Shaping a minibinder for an ASCH domain

A tryptophan on a loop, with tyrosines and arginines nearby, marks the site considered here on an ASCH domain-containing protein from Lactobacillaceae. The binder is a helical miniprotein of 91 residues.

Target sequence: MKALSLRADYAWDVLAGDKTVEYRSWSTKYRGDLLICATAQKIPETIPGHAIVVVRVKDVKKLGDRQYAWLLDHVRAIEPFPVKGRQRLFNVDDSLIKYHPEVDDENHPSHADAEAFANQYLVPLMY

Starting binder sequence: NIYDLFNYFQFQLDLLKGMPASEELIKVLQKELKQLKKDYEKAVKEYKKENKGKDKKEVEEELEKIEMKFEDLADNYLNLINKKKEEFAAQ

In silico complex, binder last:
């Protein structure tokens, strides 16, 4: 799967559904599934150095010189796993990705399911 | 090429100066931009010093990787700038 590294707080905002646009100075023709990885910078209440969520790159809009808006949607929860990020788009083995559709918004998760997922997979990795 | 991105970053900081309650953010980002330029130049200088006499194509490829690394770091600060602009536009 194509992957992109973000600051760990931005990666968390994508997971939470609060960040639907990623701004970059460069563009891509790639559309489809994108693995969001958090960089190693230690930011409190985040999960540094891990892949944490899968999204779709719906489109990329040019906003001006060296300003591109990557439109992200279809947020899918995964079990976070360690990843060493690389610049730009890089490849990560799909077999490492373990989905939890029971907590995806489109599946109307119960509060109990969302809490269990967070306590089991997110909280133990938080900095 | 990367200096064009550093100049764009500075231009975006200059646009923020016209927005209320932006002074502290601008001060932090100006410091980060200055440090980012210094770190990039240091990385290039150290690579060239340690790799004198290496194949020209290999050196160019490694310098491009260094450049791309620092461009990606700069993009994180552009996300902060754009978030501030969105907050201001929502008023």
């Amino acid at each position: 799967m194509k992957a992109l590294s973000l600051r760990a707080d931005y990666a968390w905002d994508v997971l939470a559904g609060d960040k639907t646009v990623e701004y970059r100075s460069w563009s891509t023709k790639y559309r489809g599934d994108l693995l969001i990885c958090a960089t190693a910078q230690k930011i409190p209440e985040t999960i540094p150095g891990h892949a944490i969520v899968v999204v779709r790159v719906k489109d990329v809009k040019k906003l001006g010189d060296r300003q591109y808006a990557w439109l992200l949607d279809h947020v899918r929860a995964i079990e976070p796993f360690p990843v060493k990020g690389r610049q730009r788009l890089f490849n990560v083995d799909d077999s490492l990705i373990k989905y939890h559709p029971e907590v995806d918004d489109e599946n109307h998760p119960s509060h109990a399911d969302a809490e269990a997922f967070a306590n089991q997979y997110l909280v133990p990795l938080m900095y | 090429n990367i200096y064009d991105l550093f100049n764009y970053f500075q231009f975006q900081l200059d646009l923020l100066k016209g927005m209320p309650a932006s002074e502290e953010l601008i001060k932090v980002l100006q410091k980060e931009l200055k440090q980012l330029k210094k770190d990039y130049e240091k990385a290039v200088k150290e690579y060239k010093k340690e790799n004198k006499g290496k194949d020209k194509k290999e050196v160019e490829e490694e310098l491009e990787k260094i450049e791309m690394k620092f461009e990606d770091l700069a993009d994180n600060y552009l996300n902060l700038i754009n978030k501030k602009k969105e907050e201001f536009a929502a008023q």

All structures and changes in binding described here are computed, not measured. Each variant carries one or more swaps in the binder and is compared with the reference, meaning the best design so far, which is at first the starting sequence.

What does D75Y do in the binder's third helix? The starting design has no reliable placement on the target, so the partners of Asp75 are unknown. Predicted affinity decreases. The variant cannot be placed reliably either, so no contact explains the cost of trading a small acid for an aromatic ring.

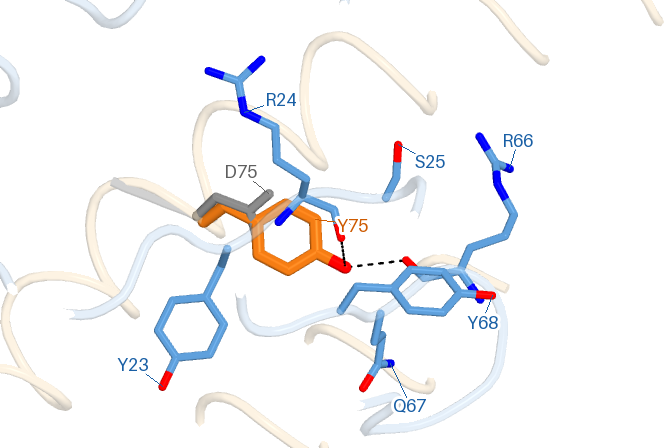
D75Y near target Tyr23, Arg24 and Ser25, with the old binder laid onto the new pose, the old side chain gray, the new one orange and target residues blue. Here and below, any dashes link polar atoms that lie close in one sampled model; the text follows the consensus of the predictions, so the two can differ.

How does N79I fare, one turn along the same helix? It replaces polar Asn79, whose contacts are also unknown, with a branched hydrocarbon. The swap lowers predicted affinity, and the pose remains uncertain. Losing the amide's hydrogen-bonding ability may matter.

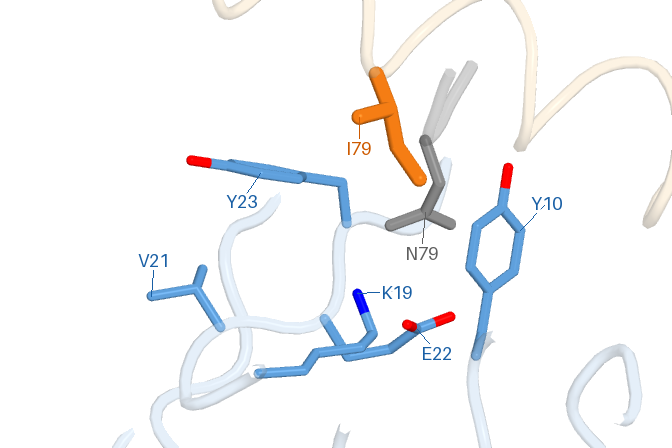
N79I beside target Tyr10, Lys19, Glu22 and Tyr23.

What follows from E71T/N79G, which shortens binder Glu71 and removes the side chain of Asn79? Neither has an assignable partner. Predicted affinity decreases, again without a dependable pose. Both new residues tend to favor helices less than those they replace, but their effects cannot be separated.

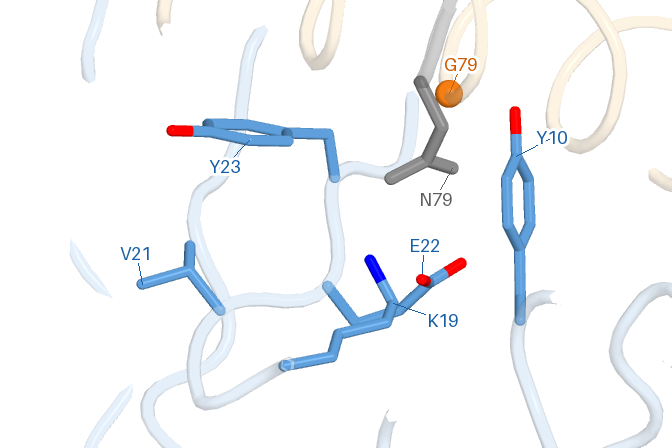
N79G with target Tyr10, Lys19, Glu22 and Tyr23.

Does N82L make a difference? Binder Asn82, with no known contacts in the third helix, gives way to a nonpolar residue of similar size. Predicted affinity is essentially unchanged. The placement stays unresolved, and the swap is not kept.

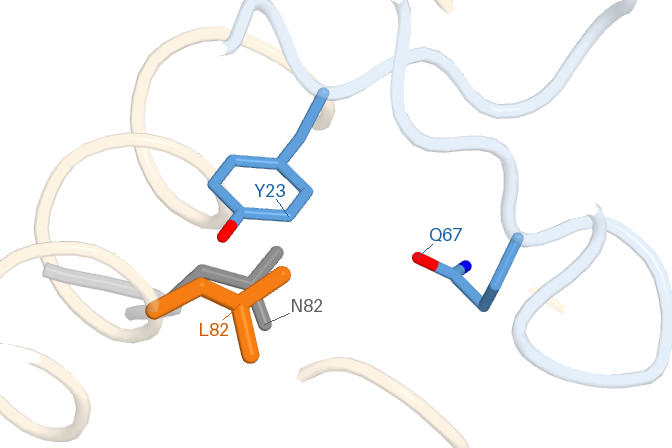
N82L near target Tyr23 and Gln67.

What happens with D75P, where proline replaces binder Asp75 and whatever contacts it makes? The result is a decrease in predicted affinity. No trustworthy pose emerges, though proline lacks a backbone amide hydrogen and could disturb the helix as well as removing the acid.

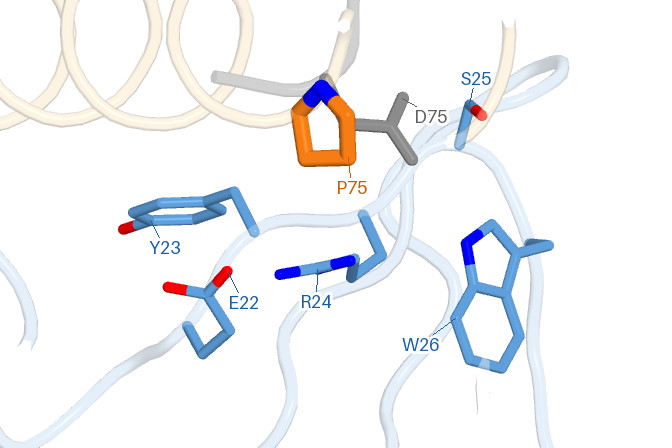
D75P alongside the target stretch from Glu22 to Trp26.

How does D75F compare, putting a nonpolar ring in place of the same unplaced aspartate? Predicted affinity decreases, and the pose is still unsettled. Since tyrosine, proline and phenylalanine all lose ground, the simplest inference is that aspartate itself offers something useful.

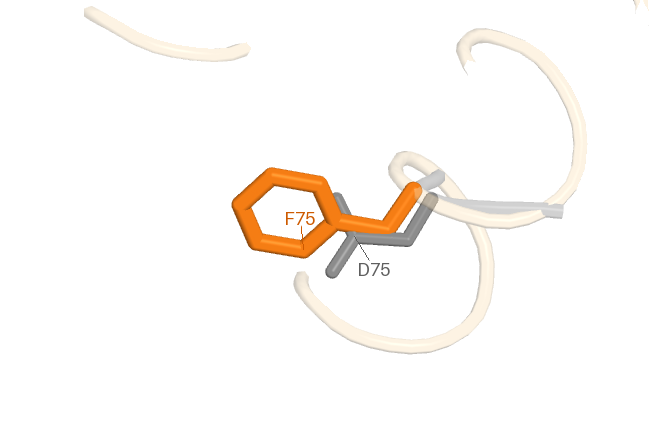
D75F with the old binder laid onto the new pose and no target residue near enough to draw.

What comes of N79E? Binder Asn79, its partners still undefined, becomes longer and negatively charged. Predicted affinity falls. There is no reliable interface to inspect, but polarity alone seems insufficient at this position.

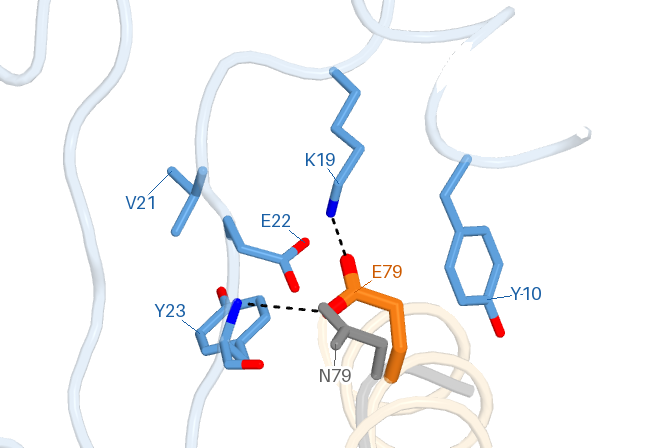
N79E among target Tyr10, Lys19, Glu22 and Tyr23.

What does L13Y do in the first helix? Binder Leu13, with no assignable contacts, becomes an aromatic residue with a hydroxyl. Predicted affinity increases greatly, and this variant becomes the reference. The complex now has a credible pose, with the third helix against the target, yet Tyr13 makes no consistent target contact. Its contacts therefore do not explain the gain, which may come indirectly from how the binder's helices sit together.

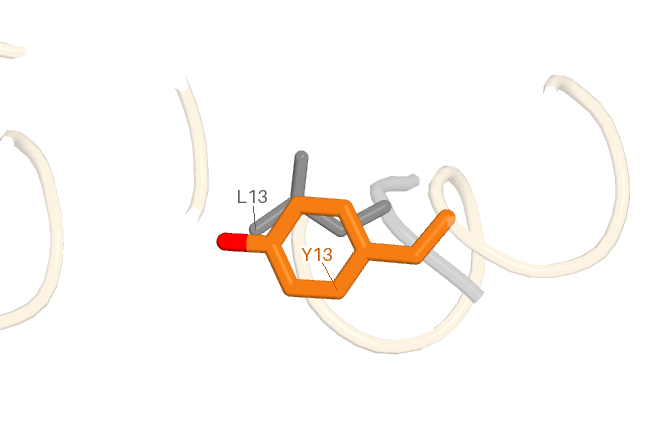
L13Y, with no target residue close enough to show.

What is the effect of E71D/N79D? In the reference, binder Glu71 forms salt bridges with target Arg66 and Arg88. Binder Asn79 rests against target Tyr10 and Tyr23 and hydrogen-bonds to Lys19, Glu22 and the backbone of Tyr23. Predicted affinity decreases sharply, and the pose becomes unreliable. Asp71 may be too short to reach the arginines, while Asp79 loses the amide's hydrogen-bond donor and could repel Glu22. Either swap or both may be responsible.

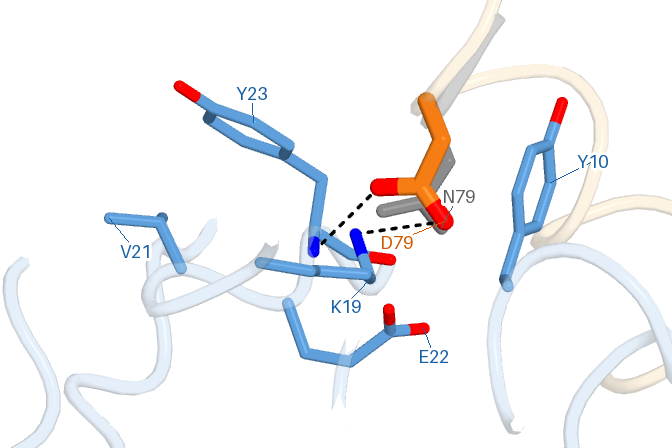
N79D beside target Tyr10, Lys19, Glu22 and Tyr23.

How does Y8N/N79L turn out? Binder Tyr8 lies against target Gln67 and hydrogen-bonds to it, while binder Asn79 holds its polar network around target Glu22. A large decrease in predicted affinity follows, with no dependable placement. Leucine cannot supply the amide's hydrogen bonds, and Asn8 may fall short of Gln67, but the variant isolates neither loss.

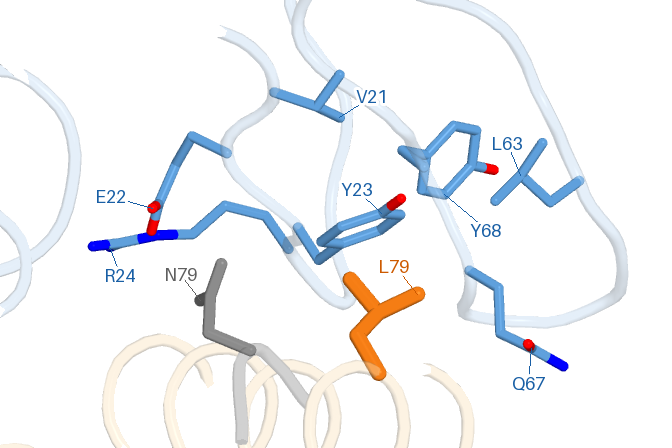
N79L, with the variant laid onto the earlier design's pose, near target Glu22, Tyr23, Arg24 and Gln67.

Does K37Q change anything? Binder Lys37 sits in the second helix and has no lasting contact with the target. Predicted affinity stays about level. Gln37 finds no partner either, suggesting that this charge matters little to the interface, and the reference keeps its lysine.

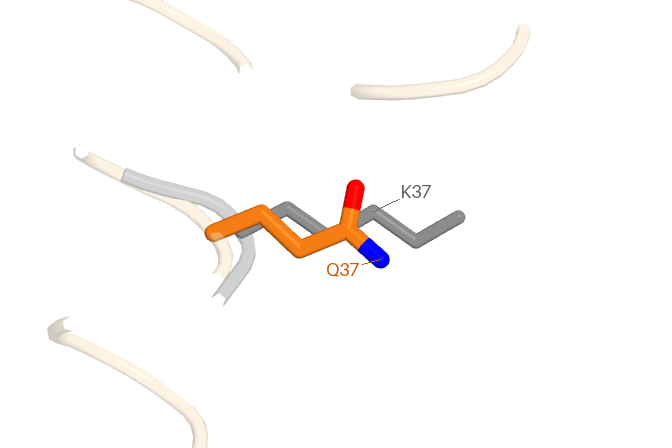
K37Q, with no target residue within drawing distance.

What about N7D/K85L? Binder Asn7 in the first helix and Lys85 in the third both lack stable target contacts. Together the swaps decrease predicted affinity. Neither new residue engages the target, so direct contacts leave the loss unexplained.

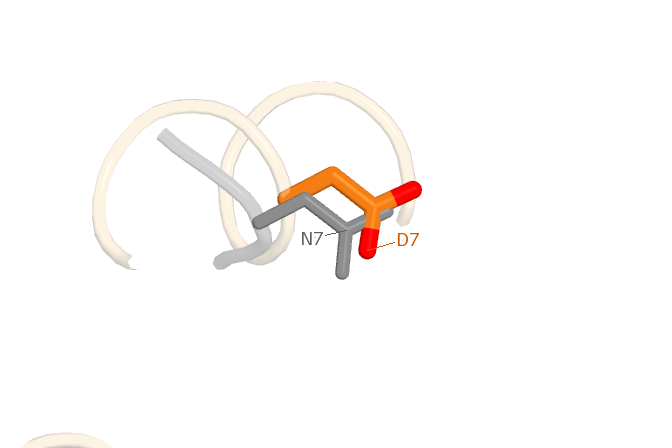
N7D, with no target residue near enough to appear.

How does the design respond to K65F? Binder Lys65, in the third helix, only grazes target Gln87. Predicted affinity goes down, even though Phe65 now lies against that glutamine. A nonpolar ring on a polar loop residue may offer too little to make up for the lost lysine.

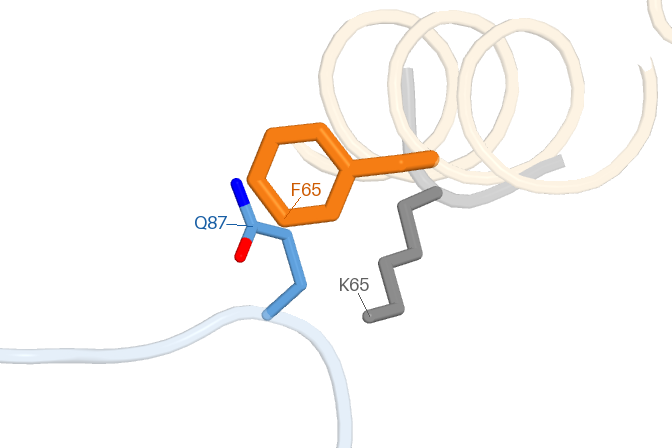
K65F next to target Gln87.

What does M68Q/E86R do at opposite ends of the third helix's contact strip? Binder Met68 nestles against target Gln87 and Arg88, and binder Glu86 hydrogen-bonds to target Tyr23. Predicted affinity drops steeply, and the binder can no longer be placed with confidence. The more polar side chain at 68, the reversed charge at 86, or both could be the cause.

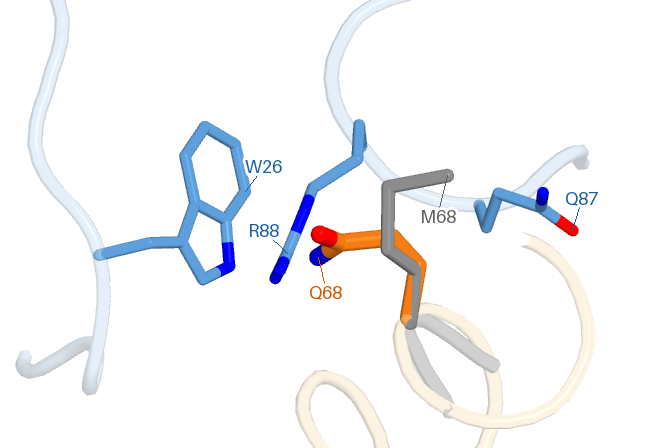
M68Q, with the variant laid onto the earlier design's pose, near target Trp26, Gln87 and Arg88.

What results from D72Q? Binder Asp72 makes salt bridges with target Arg24 and Arg88 and hydrogen-bonds to Trp26 and the backbone of Arg88. Predicted affinity decreases. Gln72 merely brushes target Ser5 and Gln87, and binder Asn1, Leu5 and Tyr8 lose their respective links to target Arg66, Ser25 and Gln67, a hydrogen bond in the case of Tyr8. A neutral amide probably cannot replace an acid between arginines in this pose.

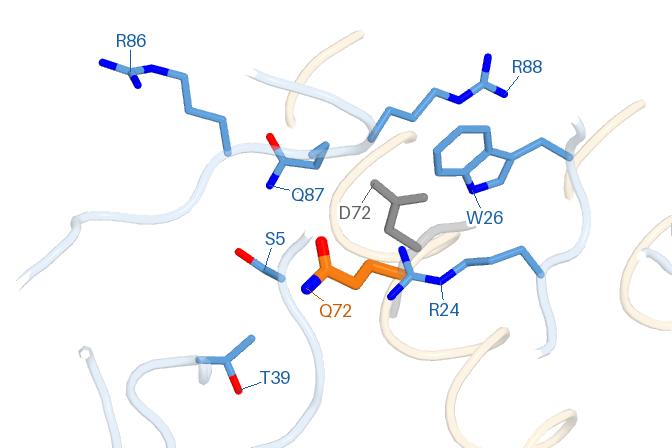
D72Q amid target Ser5, Arg24, Trp26, Gln87 and Arg88.

How does N79Y fare, given that binder Asn79 touches target Tyr10 and Tyr23 and hydrogen-bonds to Lys19, Glu22 and the Tyr23 backbone? The decrease in predicted affinity is large. Tyr79 presses against Tyr10, Lys19 and Tyr23 but makes none of those hydrogen bonds. Binder Leu78 moves from target Ser25 to Tyr23, and the backbone of binder Asn1 releases target Arg66. Added bulk apparently cannot substitute for a compact, well-matched amide.

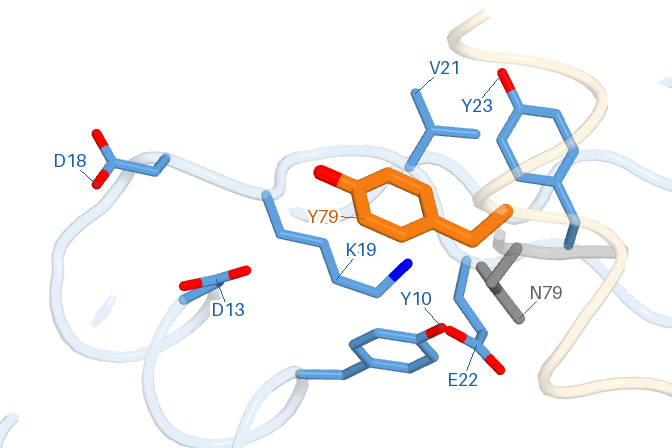
N79Y surrounded by target Tyr10, Asp13, Lys19, Glu22 and Tyr23.

What happens with K69L? Binder Lys69, in the third helix, makes only glancing contact with target Gln87. Predicted affinity increases, and the swap joins L13Y in the reference. Leu69 has no persistent target partner, but the pose shifts. Binder Tyr13 now leans on target Arg7 and hydrogen-bonds to Tyr10, and binder Asp14 forms a salt bridge with Arg7. Binder Asn1 and Tyr8 lose their hydrogen bonds to target Arg66 and Gln67, and binder Leu5 leaves target Ser25. Removing a positive charge near an arginine-rich surface, or steadying the helix, may favor this arrangement.

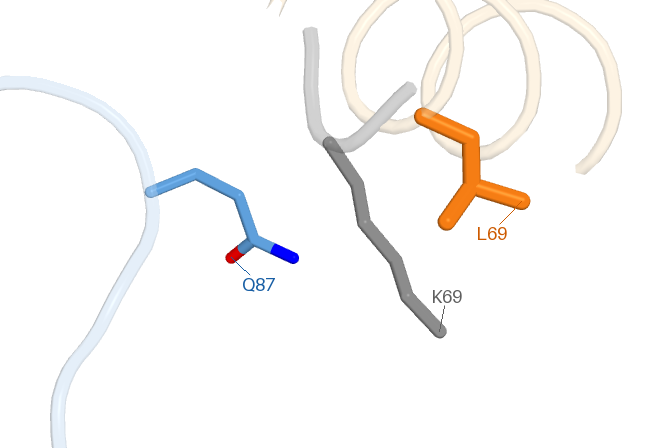
K69L near target Gln87.

What does M68F bring? Binder Met68 lies against target Gln87 and Arg88, and the swap replaces its flexible chain with a ring. Predicted affinity decreases. Phe68 keeps the same neighbors, but the binder moves. Its Leu5 regains target Ser25 and its Asp72 hydrogen-bonds to target Trp26 and the Arg88 backbone, while its Tyr13 and Asp14 lose their hold on the target's Arg7 and Tyr10 patch. That exchange may be a poor one.

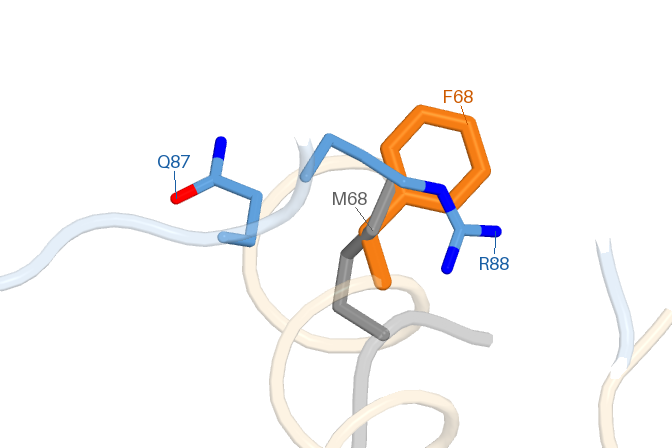
M68F beside target Gln87 and Arg88.

And how does M68F/N76D compare with the reference? Binder Met68 contacts target Gln87 and Arg88, and binder Asn76 rests against target Arg7. Predicted affinity increases, and both swaps are kept. Phe68 and Asp76 retain those partners, and binder Asp75 gains close contact with target Ser25. Since M68F alone loses ground, N76D makes the difference when Phe68 is present, though it is untested alone. Its negative charge may complement Arg7 and help hold the pose, although no salt bridge appears between them.

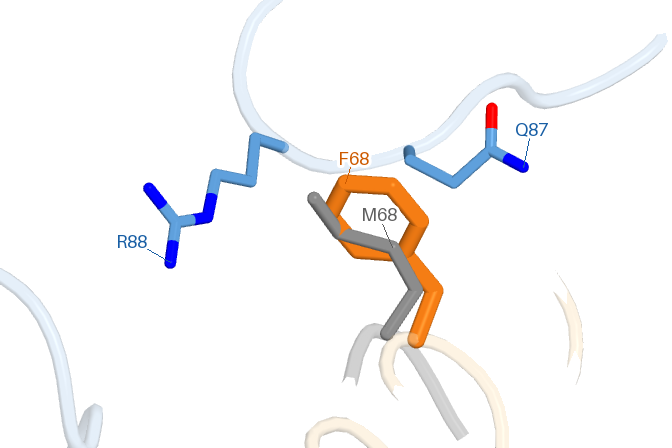
M68F, from the paired variant, with target Gln87 and Arg88.

The best design overall is L13Y/M68F/K69L/N76D, with a confidently modelled interface and predicted affinity far above that of the start.

Final binder sequence: NIYDLFNYFQFQYDLLKGMPASEELIKVLQKELKQLKKDYEKAVKEYKKENKGKDKKEVEEELEKIEFLFEDLADDYLNLINKKKEEFAAQ

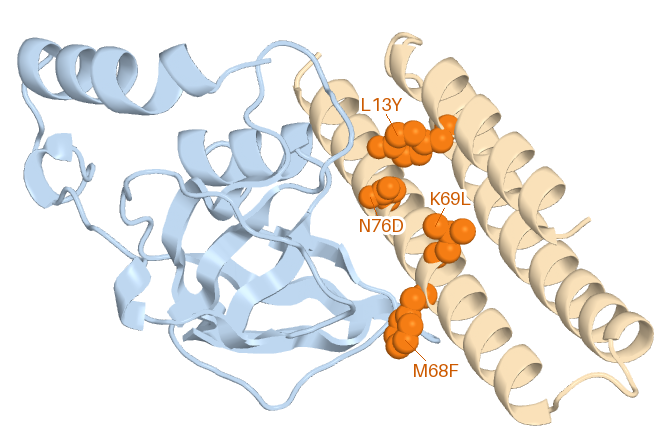
The whole final complex, with the target pale blue, the binder pale orange and side chains that differ from the start as orange spheres.

The predictions favor a binder that lays a largely polar helix along target Glu22 to Trp26. Binder position 79 needs a compact amide that both donates and accepts hydrogen bonds. Position 75 favors aspartate, which in the final model hydrogen-bonds to target Ser25 and Trp26. Binder Glu71 engages Trp26 and pairs with Arg88, while binder Leu78 and Asn82 cover target Tyr23. A nonpolar residue at binder position 68 meets target Gln87 and Arg88, with phenylalanine favored only alongside Asp76.

Around target Arg7 and Tyr10, the predictions favor tyrosine at binder position 13 and acids at 14 and 76, with leucine at 69 apparently helping indirectly. Binder Lys17 and Lys83 pair with target Asp9 and Asp13, although Lys17 also lies near the like charge of Arg7.

The predictions argue against replacing binder Asn79, putting aromatics or proline at 75, and putting phenylalanine at 65. Glutamine at 72 is also disfavored in the earlier pose, though Asp72 is not among the final contacts. On this target, extra bulk is a poor predicted trade for well-placed hydrogen bonds and complementary charge.